The target is a bacterial stress-response A/B barrel domain-containing protein.

Target sequence: MPKMTRRGMLRQSGLAAGAITLLSMTPQTASAASNDSSVFHIFAFIWNEGVSAAQKERARKEILSFQGVIPGLMQTHVGPNISPRGKGYTFGGVMQFKDQAALDAYVQHPKHQALLVWLKPLIDAVELDLNS

Starting minibinder: QSPDTMVPELYDQFVKENEGKEFDDVDFGKYVAAKQKDKAGNVEFMERLHDANAKFLKELKKERQQ

Modelled complex:
């Protein structure tokens, strides 16, 4: 049951942080880091007009606060996009989950849902979920 | 109660409870989430709440600019 089976199911995981459901990708690698089926949840934001630097920092800190609290969340990296090729996506991150079930539980987790109440109005987001 | 009527009522309460304090839309959104924490596992309700809050803040922003 390799990652290719899950690609047939990677339809729409964007409801959590954004309106855009992305793209299937061919799985590239066997993971060397943690386990065979880690799921990398990747996101990028365009901030709506009028969002302050302080508000952006509050988002970064709240997303980081999930580390050690959300079951199966292994690593979190989040912050300003330093690439000149971001096409207006000036903020983003990656959350590594131990498996698909952990990511699915995160999507419905009360802390994630609470974040979306205040974050969703401030952003237009794109997401990628990748096996590794 | 519908999230569309609930959010404006919560805003009135929030402003009253924070009279004399500085706050922004993030503070209000966190207030809304805290008041509805017992509903956080209800995805359908929470999606409606997210939408209602976004609509409310958009309307509020227009009023602030008038």
């Amino acid at each position: 049951m390799p990652k290719m089976t899950r690609r047939g199911m990677l339809r729409q995981s964007g409801l959590a942080a954004g309106a855009i459901t992305l793209l299937s990708m061919t799985p590239q690698t066997a993971s060397a880091a943690s386990n065979d089926s880690s799921v990398f949840h990747i996101f990028a934001f365009i901030w709506n007009e009028g969002v302050s630097a302080a508000q952006k920092e509050r988002a970064r800190k709240e997303i980081l606060s999930f580390q050690g609290v959300i079951p199966g969340l292994m690593q979190t990296h989040v912050g300003p996009n330093i690439s000149p090729r971001g096409k207006g996506y000036t903020f983003g991150g990656v959350m590594q989950f131990k498996d698909q079930a952990a990511l699915d539980a995160y999507v419905q987790h009360p802390k994630h849902q609470a974040l979306l109440v205040w974050l969703k109005p401030l952003i237009d987001a794109v997401e990628l979920d990748l096996n590794s | 109660q519908s999230p569309d009527t609930m959010v404006p009522e919560l805003y009135d309460q929030f402003v009253k409870e924070n009279e004399g304090k500085e706050f922004d839309d993030v503070d209000f959104g966190k207030y809304v989430a805290a008041k509805q924490k017992d509903k956080a596992g209800n995805v359908e309700f929470m999606e409606r709440l997210h939408d209602a809050n976004a609509k409310f803040l958009k309307e509020l922003k227009k009023e602030r600019q008038q």

All structures here were computed rather than measured, and every effect on binding is a prediction drawn from the modelled interface.

The first variant was A33V, in the binder's second helix, where the alanine rested against target A114 and V117. By the model's reckoning, it was a weaker binder than its parent, the starting design. It could not be placed reliably on the target, perhaps because a branched side chain needs more room than this spot allows.

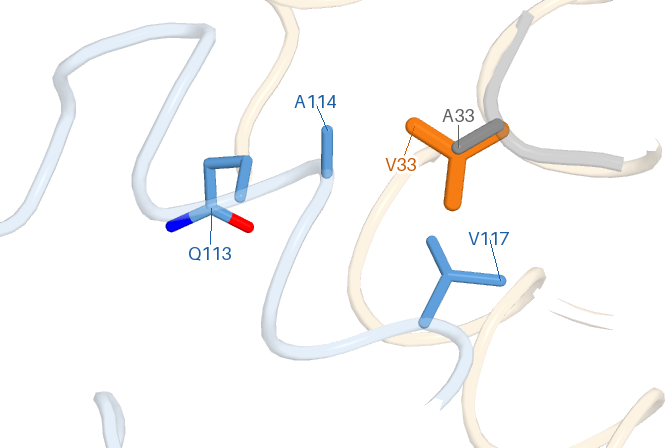
A33V overlaid on the parent's pose near target Q113, A114 and V117, with the old side chain gray, the new one orange and target residues blue. Throughout, dashed lines are the polar contacts of just the one model drawn; the description keeps to bonds found in a majority of the models.

Next came K30L/L57F. Binder K30 lay against target W118 and formed a salt bridge with E62, close to the like-charged R58, while L57, in the third helix, touched target P121. The predicted result was a large regression from the parent. No dependable binding mode emerged, and either the lost charge or the bulkier ring could have been responsible.

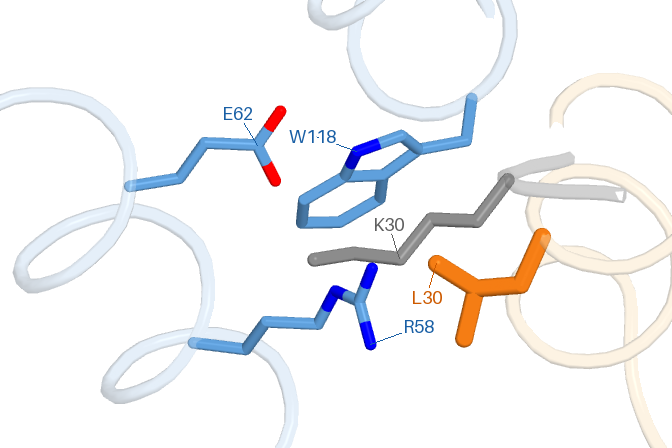
K30L beside target R58, E62 and W118.

K30R/H50Q kept the charge at position 30 and replaced a third-helix histidine that hydrogen-bonded to the backbone of target Q113 and touched L116, V117 and K120. This variant was predicted to bind much more strongly, and it became the parent. R30 kept the lysine's contacts. Q50 held the backbone bond, added another to Q113 itself and let go of K120, which now formed a salt bridge with binder D51. Those new polar contacts may explain the gain, although neither mutation was tried alone.

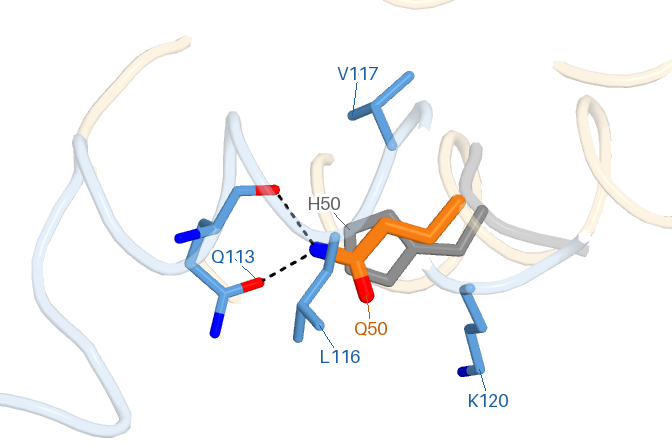
H50Q with target Q113, L116, V117 and K120.

D27G/A33E changed two second-helix residues, the aspartate paired with target R58 and the alanine facing target A114 and V117. Per the model, it lowered affinity sharply. Its placement was uncertain. Glycine removes the salt bridge and tends to loosen a helix, while glutamate brings bulk and charge to a nonpolar patch, so both were plausible causes.

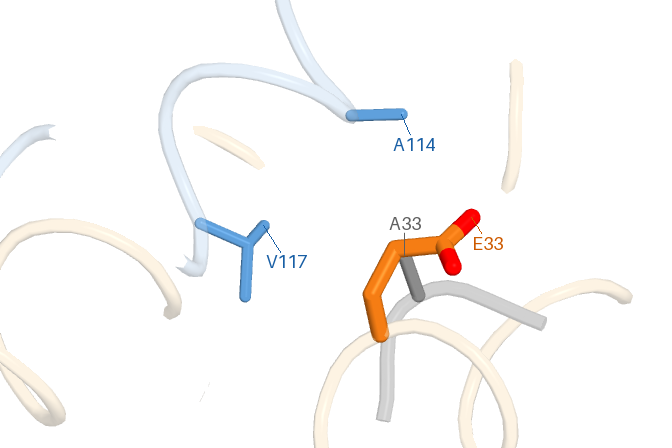
A33E next to target A114 and V117.

R30F/V43Q replaced the arginine bridging to target E62 and a third-helix valine touching target Q108. The model judged it a far weaker binder than the parent. F30 lay against target R58, E62 and W118, and Q43 gained a hydrogen bond to Q108, but the E62 salt bridge was gone, as was that between binder D24 and target R58. The new contacts apparently did not make up for these losses.

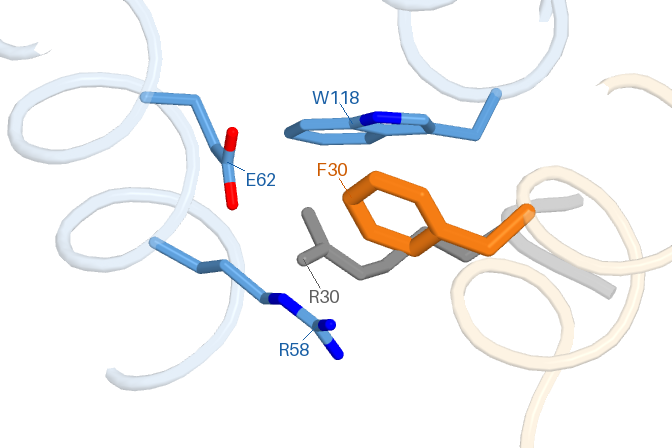
R30F among target R58, E62 and W118.

N53W altered a third-helix asparagine that touched target V117 and hydrogen-bonded to its backbone. Against the target, this was predicted to be a big step down. The model found no convincing arrangement, which suggests that an indole was too large to stand in for the small amide.

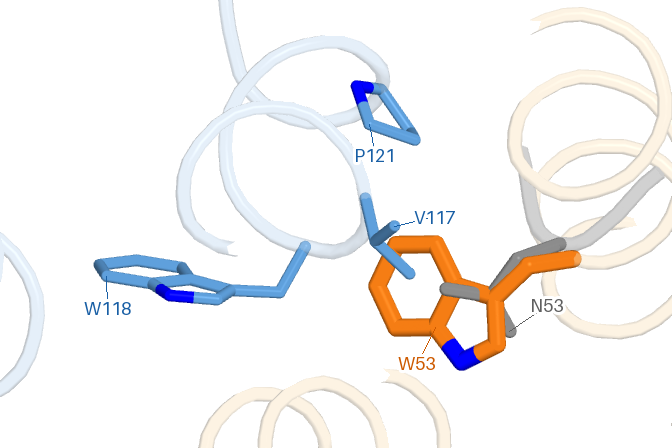
N53W near target V117, W118 and P121.

R30Y changed only the arginine that lay on target W118 and paired with E62. The variant was expected to bind much less strongly. Y30 still touched both residues and hydrogen-bonded to E62. As with phenylalanine, a rigid, neutral ring seemed a poor substitute for a long, flexible, positively charged side chain.

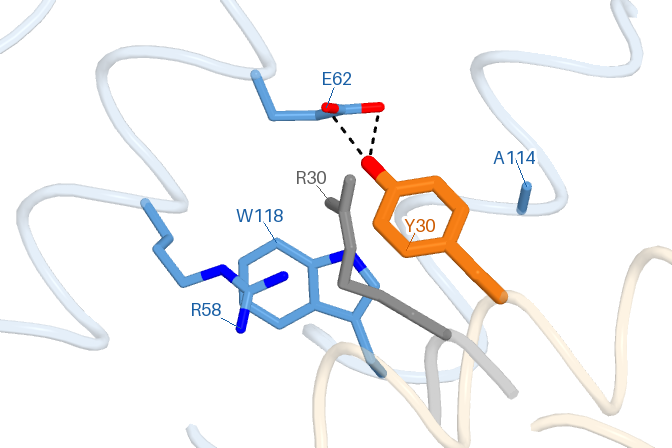
R30Y with target R58, E62, A114 and W118.

V32Q/N53Y changed two binder residues that met target V117, the valine through nonpolar contact and the asparagine also through its backbone hydrogen bond. Modelled affinity fell steeply. Y53 spread across target V117, W118 and P121, and binder L49 reached V117, but the hydrogen bond vanished and Q32 only grazed V117. A broader aromatic contact may have been worth less than the close fit it replaced.

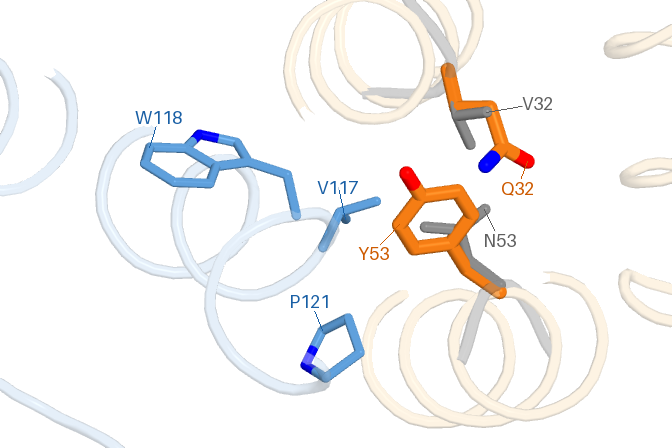
N53Y and V32Q near target V117, W118 and P121, with the old binder overlaid on the new pose.

D24E/E47D lengthened one acid and shortened another. Binder D24, in a loop, hydrogen-bonded to target Q55 and paired with R58, whereas E47, in the third helix, just brushed target Q113. By the model's reckoning, this was a much weaker binder than the parent. It had no trustworthy pose. Charge was conserved, so the reach of D24 may have mattered, though aspartate at 47 is also less suited to a helix.

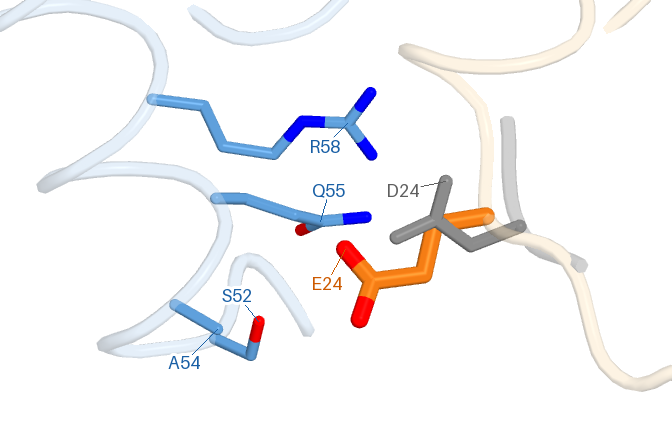
D24E overlaid on the parent's pose near target S52, A54, Q55 and R58.

V26H/V43Y replaced two binder valines, one lying against target Q55, R58 and W118 and the other against Q108. The prediction was a severe setback relative to the parent. The complex could not be modelled with confidence, possibly because one or both rings crowded the target.

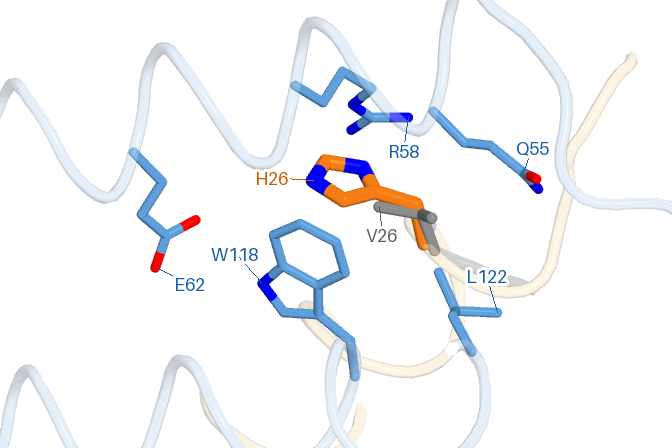
V26H overlaid on the parent's pose near target Q55, R58, E62, W118 and L122.

A54K lengthened a third-helix residue of the binder that touched target P121. This variant was predicted to bind more strongly, and it became the new parent. K54 touched the same proline and found no new partner, so the contacts did not explain the gain.

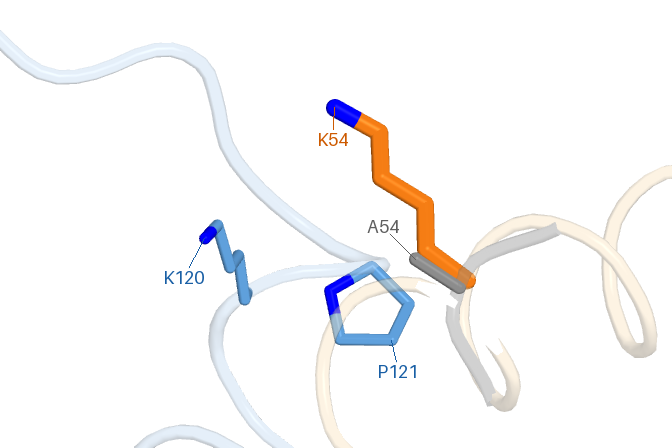
A54K beside target K120 and P121.

E47S/D51Y removed two binder acids, the glutamate skimming target Q113 and the aspartate paired with target K120. Per the model, affinity dropped a long way. S47 remained marginal, and Y51 made no lasting contact with the target. Losing the K120 salt bridge was the likelier cause, though the mutations were not separated.

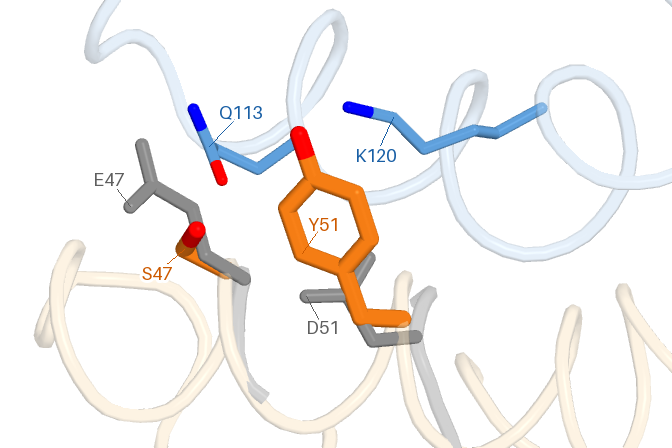
D51Y and E47S with target Q113 and K120.

V26A/K35Q trimmed the valine against target Q55, R58 and W118 and changed a second-helix lysine that had no persistent target contact. The model rated it a stronger binder than the parent, which it replaced. A26 kept Q55 and W118 but left R58, and Q35 stayed clear of the target. Binder D24 and D27 lost their salt bridges to target R58, and R30 lost its bridge to E62. Instead, D27 and R30 joined D24 in hydrogen-bonding to target Q55. The smaller alanine may have let this cluster form, although a contribution from K35Q could not be excluded.

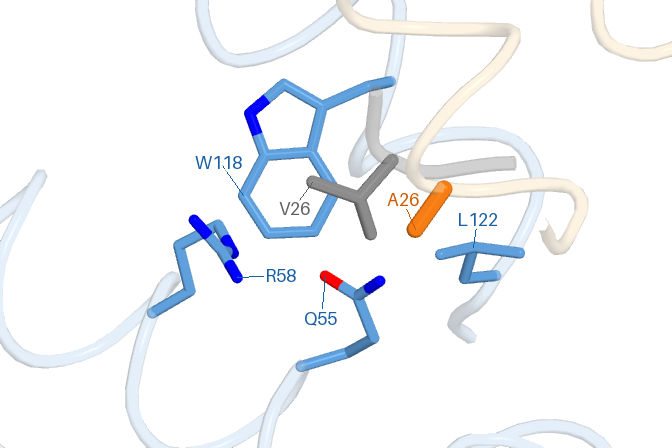
V26A with target Q55, R58, W118 and L122.

D27S/E47T shortened the aspartate now bonded to target Q55 and replaced the glutamate at the fringe of target Q113. It came out as a predicted step back from the parent. T47 gained a hydrogen bond to Q113, but S27 scarcely reached Q55, suggesting that the Q55 bond was the more valuable.

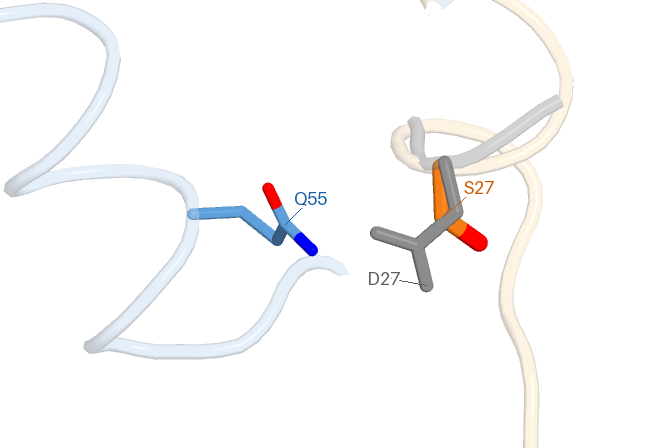
D27S facing target Q55.

R30K/A34E restored lysine where the arginine bonded to target Q55 and lay against R58 and W118, and changed a second-helix alanine with no regular target contact. The variant was computed to bind far less strongly. K30 kept W118 and regained the bridge to E62, while E34 found no partner. Binder D27 returned to target R58, and K54 touched target K120 and bonded to the backbone of I123. Neither position 27 nor 30 still bonded to Q55, which may have outweighed these additions, though A34E could also have contributed.

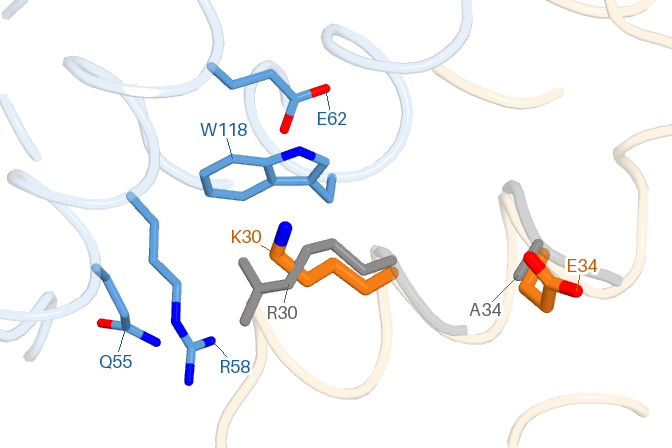
R30K and A34E with target Q55, R58, E62 and W118.

R30D/Q50D put aspartates in place of that same arginine and the glutamine bonded to target Q113. Per the model, this greatly lowered affinity. No well-defined complex resulted. The short acids may have failed to reach the old partners, and D30 could have been repelled by target E62.

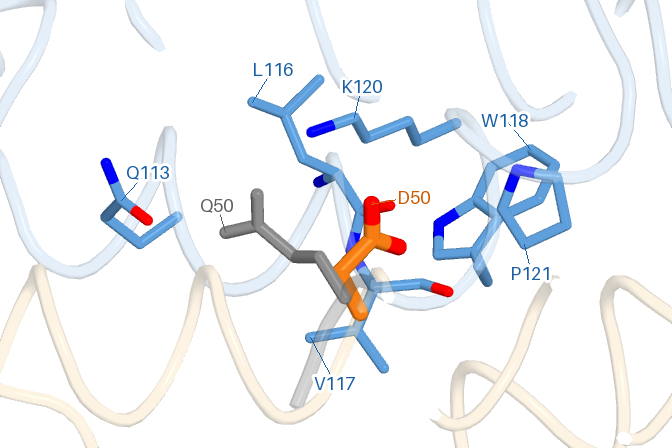
Q50D overlaid on the parent's pose near target Q113, L116, V117, W118, K120 and P121.

Y31F/E47Q removed the hydroxyl from a second-helix tyrosine with no sustained target contact and neutralized the glutamate grazing target Q113. By the model's reckoning, it was about as good a binder as the parent, which was retained. Binder M46 picked up target A114, but F31 and Q47 remained peripheral, which probably explains the lack of effect.

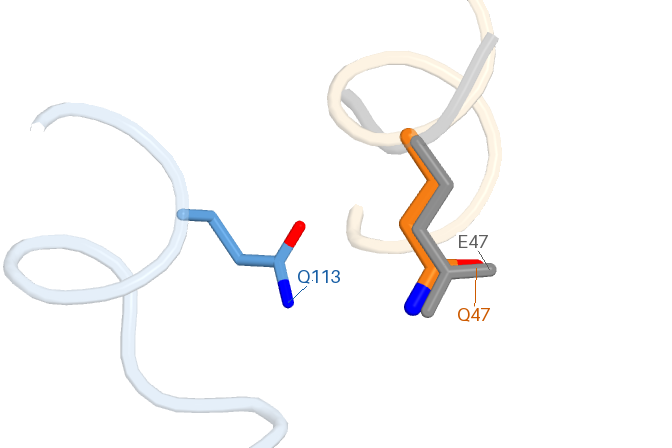
E47Q near target Q113.

The best design overall therefore carried V26A/K30R/K35Q/H50Q/A54K. It had a confidently modelled interface and was predicted to bind far better than the starting design.

Final sequence: QSPDTMVPELYDQFVKENEGKEFDDADFGRYVAAQQKDKAGNVEFMERLQDANKKFLKELKKERQQ

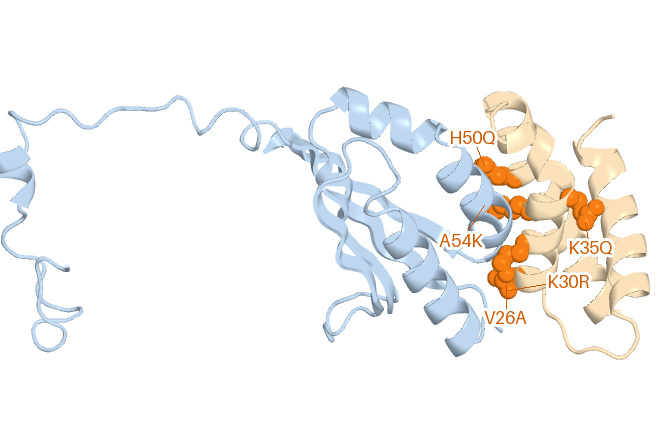
The whole final complex, with the target pale blue, the binder pale orange and side chains that differ from the start as orange spheres.

Taken together, the predictions favor a binder that holds two polar sites on either side of a snug nonpolar patch. At one site, target Q55 takes hydrogen bonds from binder D24, D27 and R30, with a small residue at 26 and the arginine also lying against target W118. At the other, target Q113 suits a glutamine at 50, and target K120 an acid at 51. Between them, target V117 is enclosed by binder V32, A33, L49 and Q50, with N53 bonded to its backbone. Binder V43 and M46 cover target Q108 and Q113, while L57 and K54 meet P121, the lysine being preferred to alanine for reasons the contacts leave unclear.

The predictions argue against enlarging A33 and against aromatic rings at 30 or 53. Variants that placed rings at 26, 43, 51 or 57, or disturbed the acids at 24 and 27, also fared poorly, though always with a second mutation present. Positions 31 and 47 tolerated conservative changes. An extra salt bridge or a broader contact did not in itself improve predicted binding, and the better designs had side chains sized to fit closely and reach their polar partners.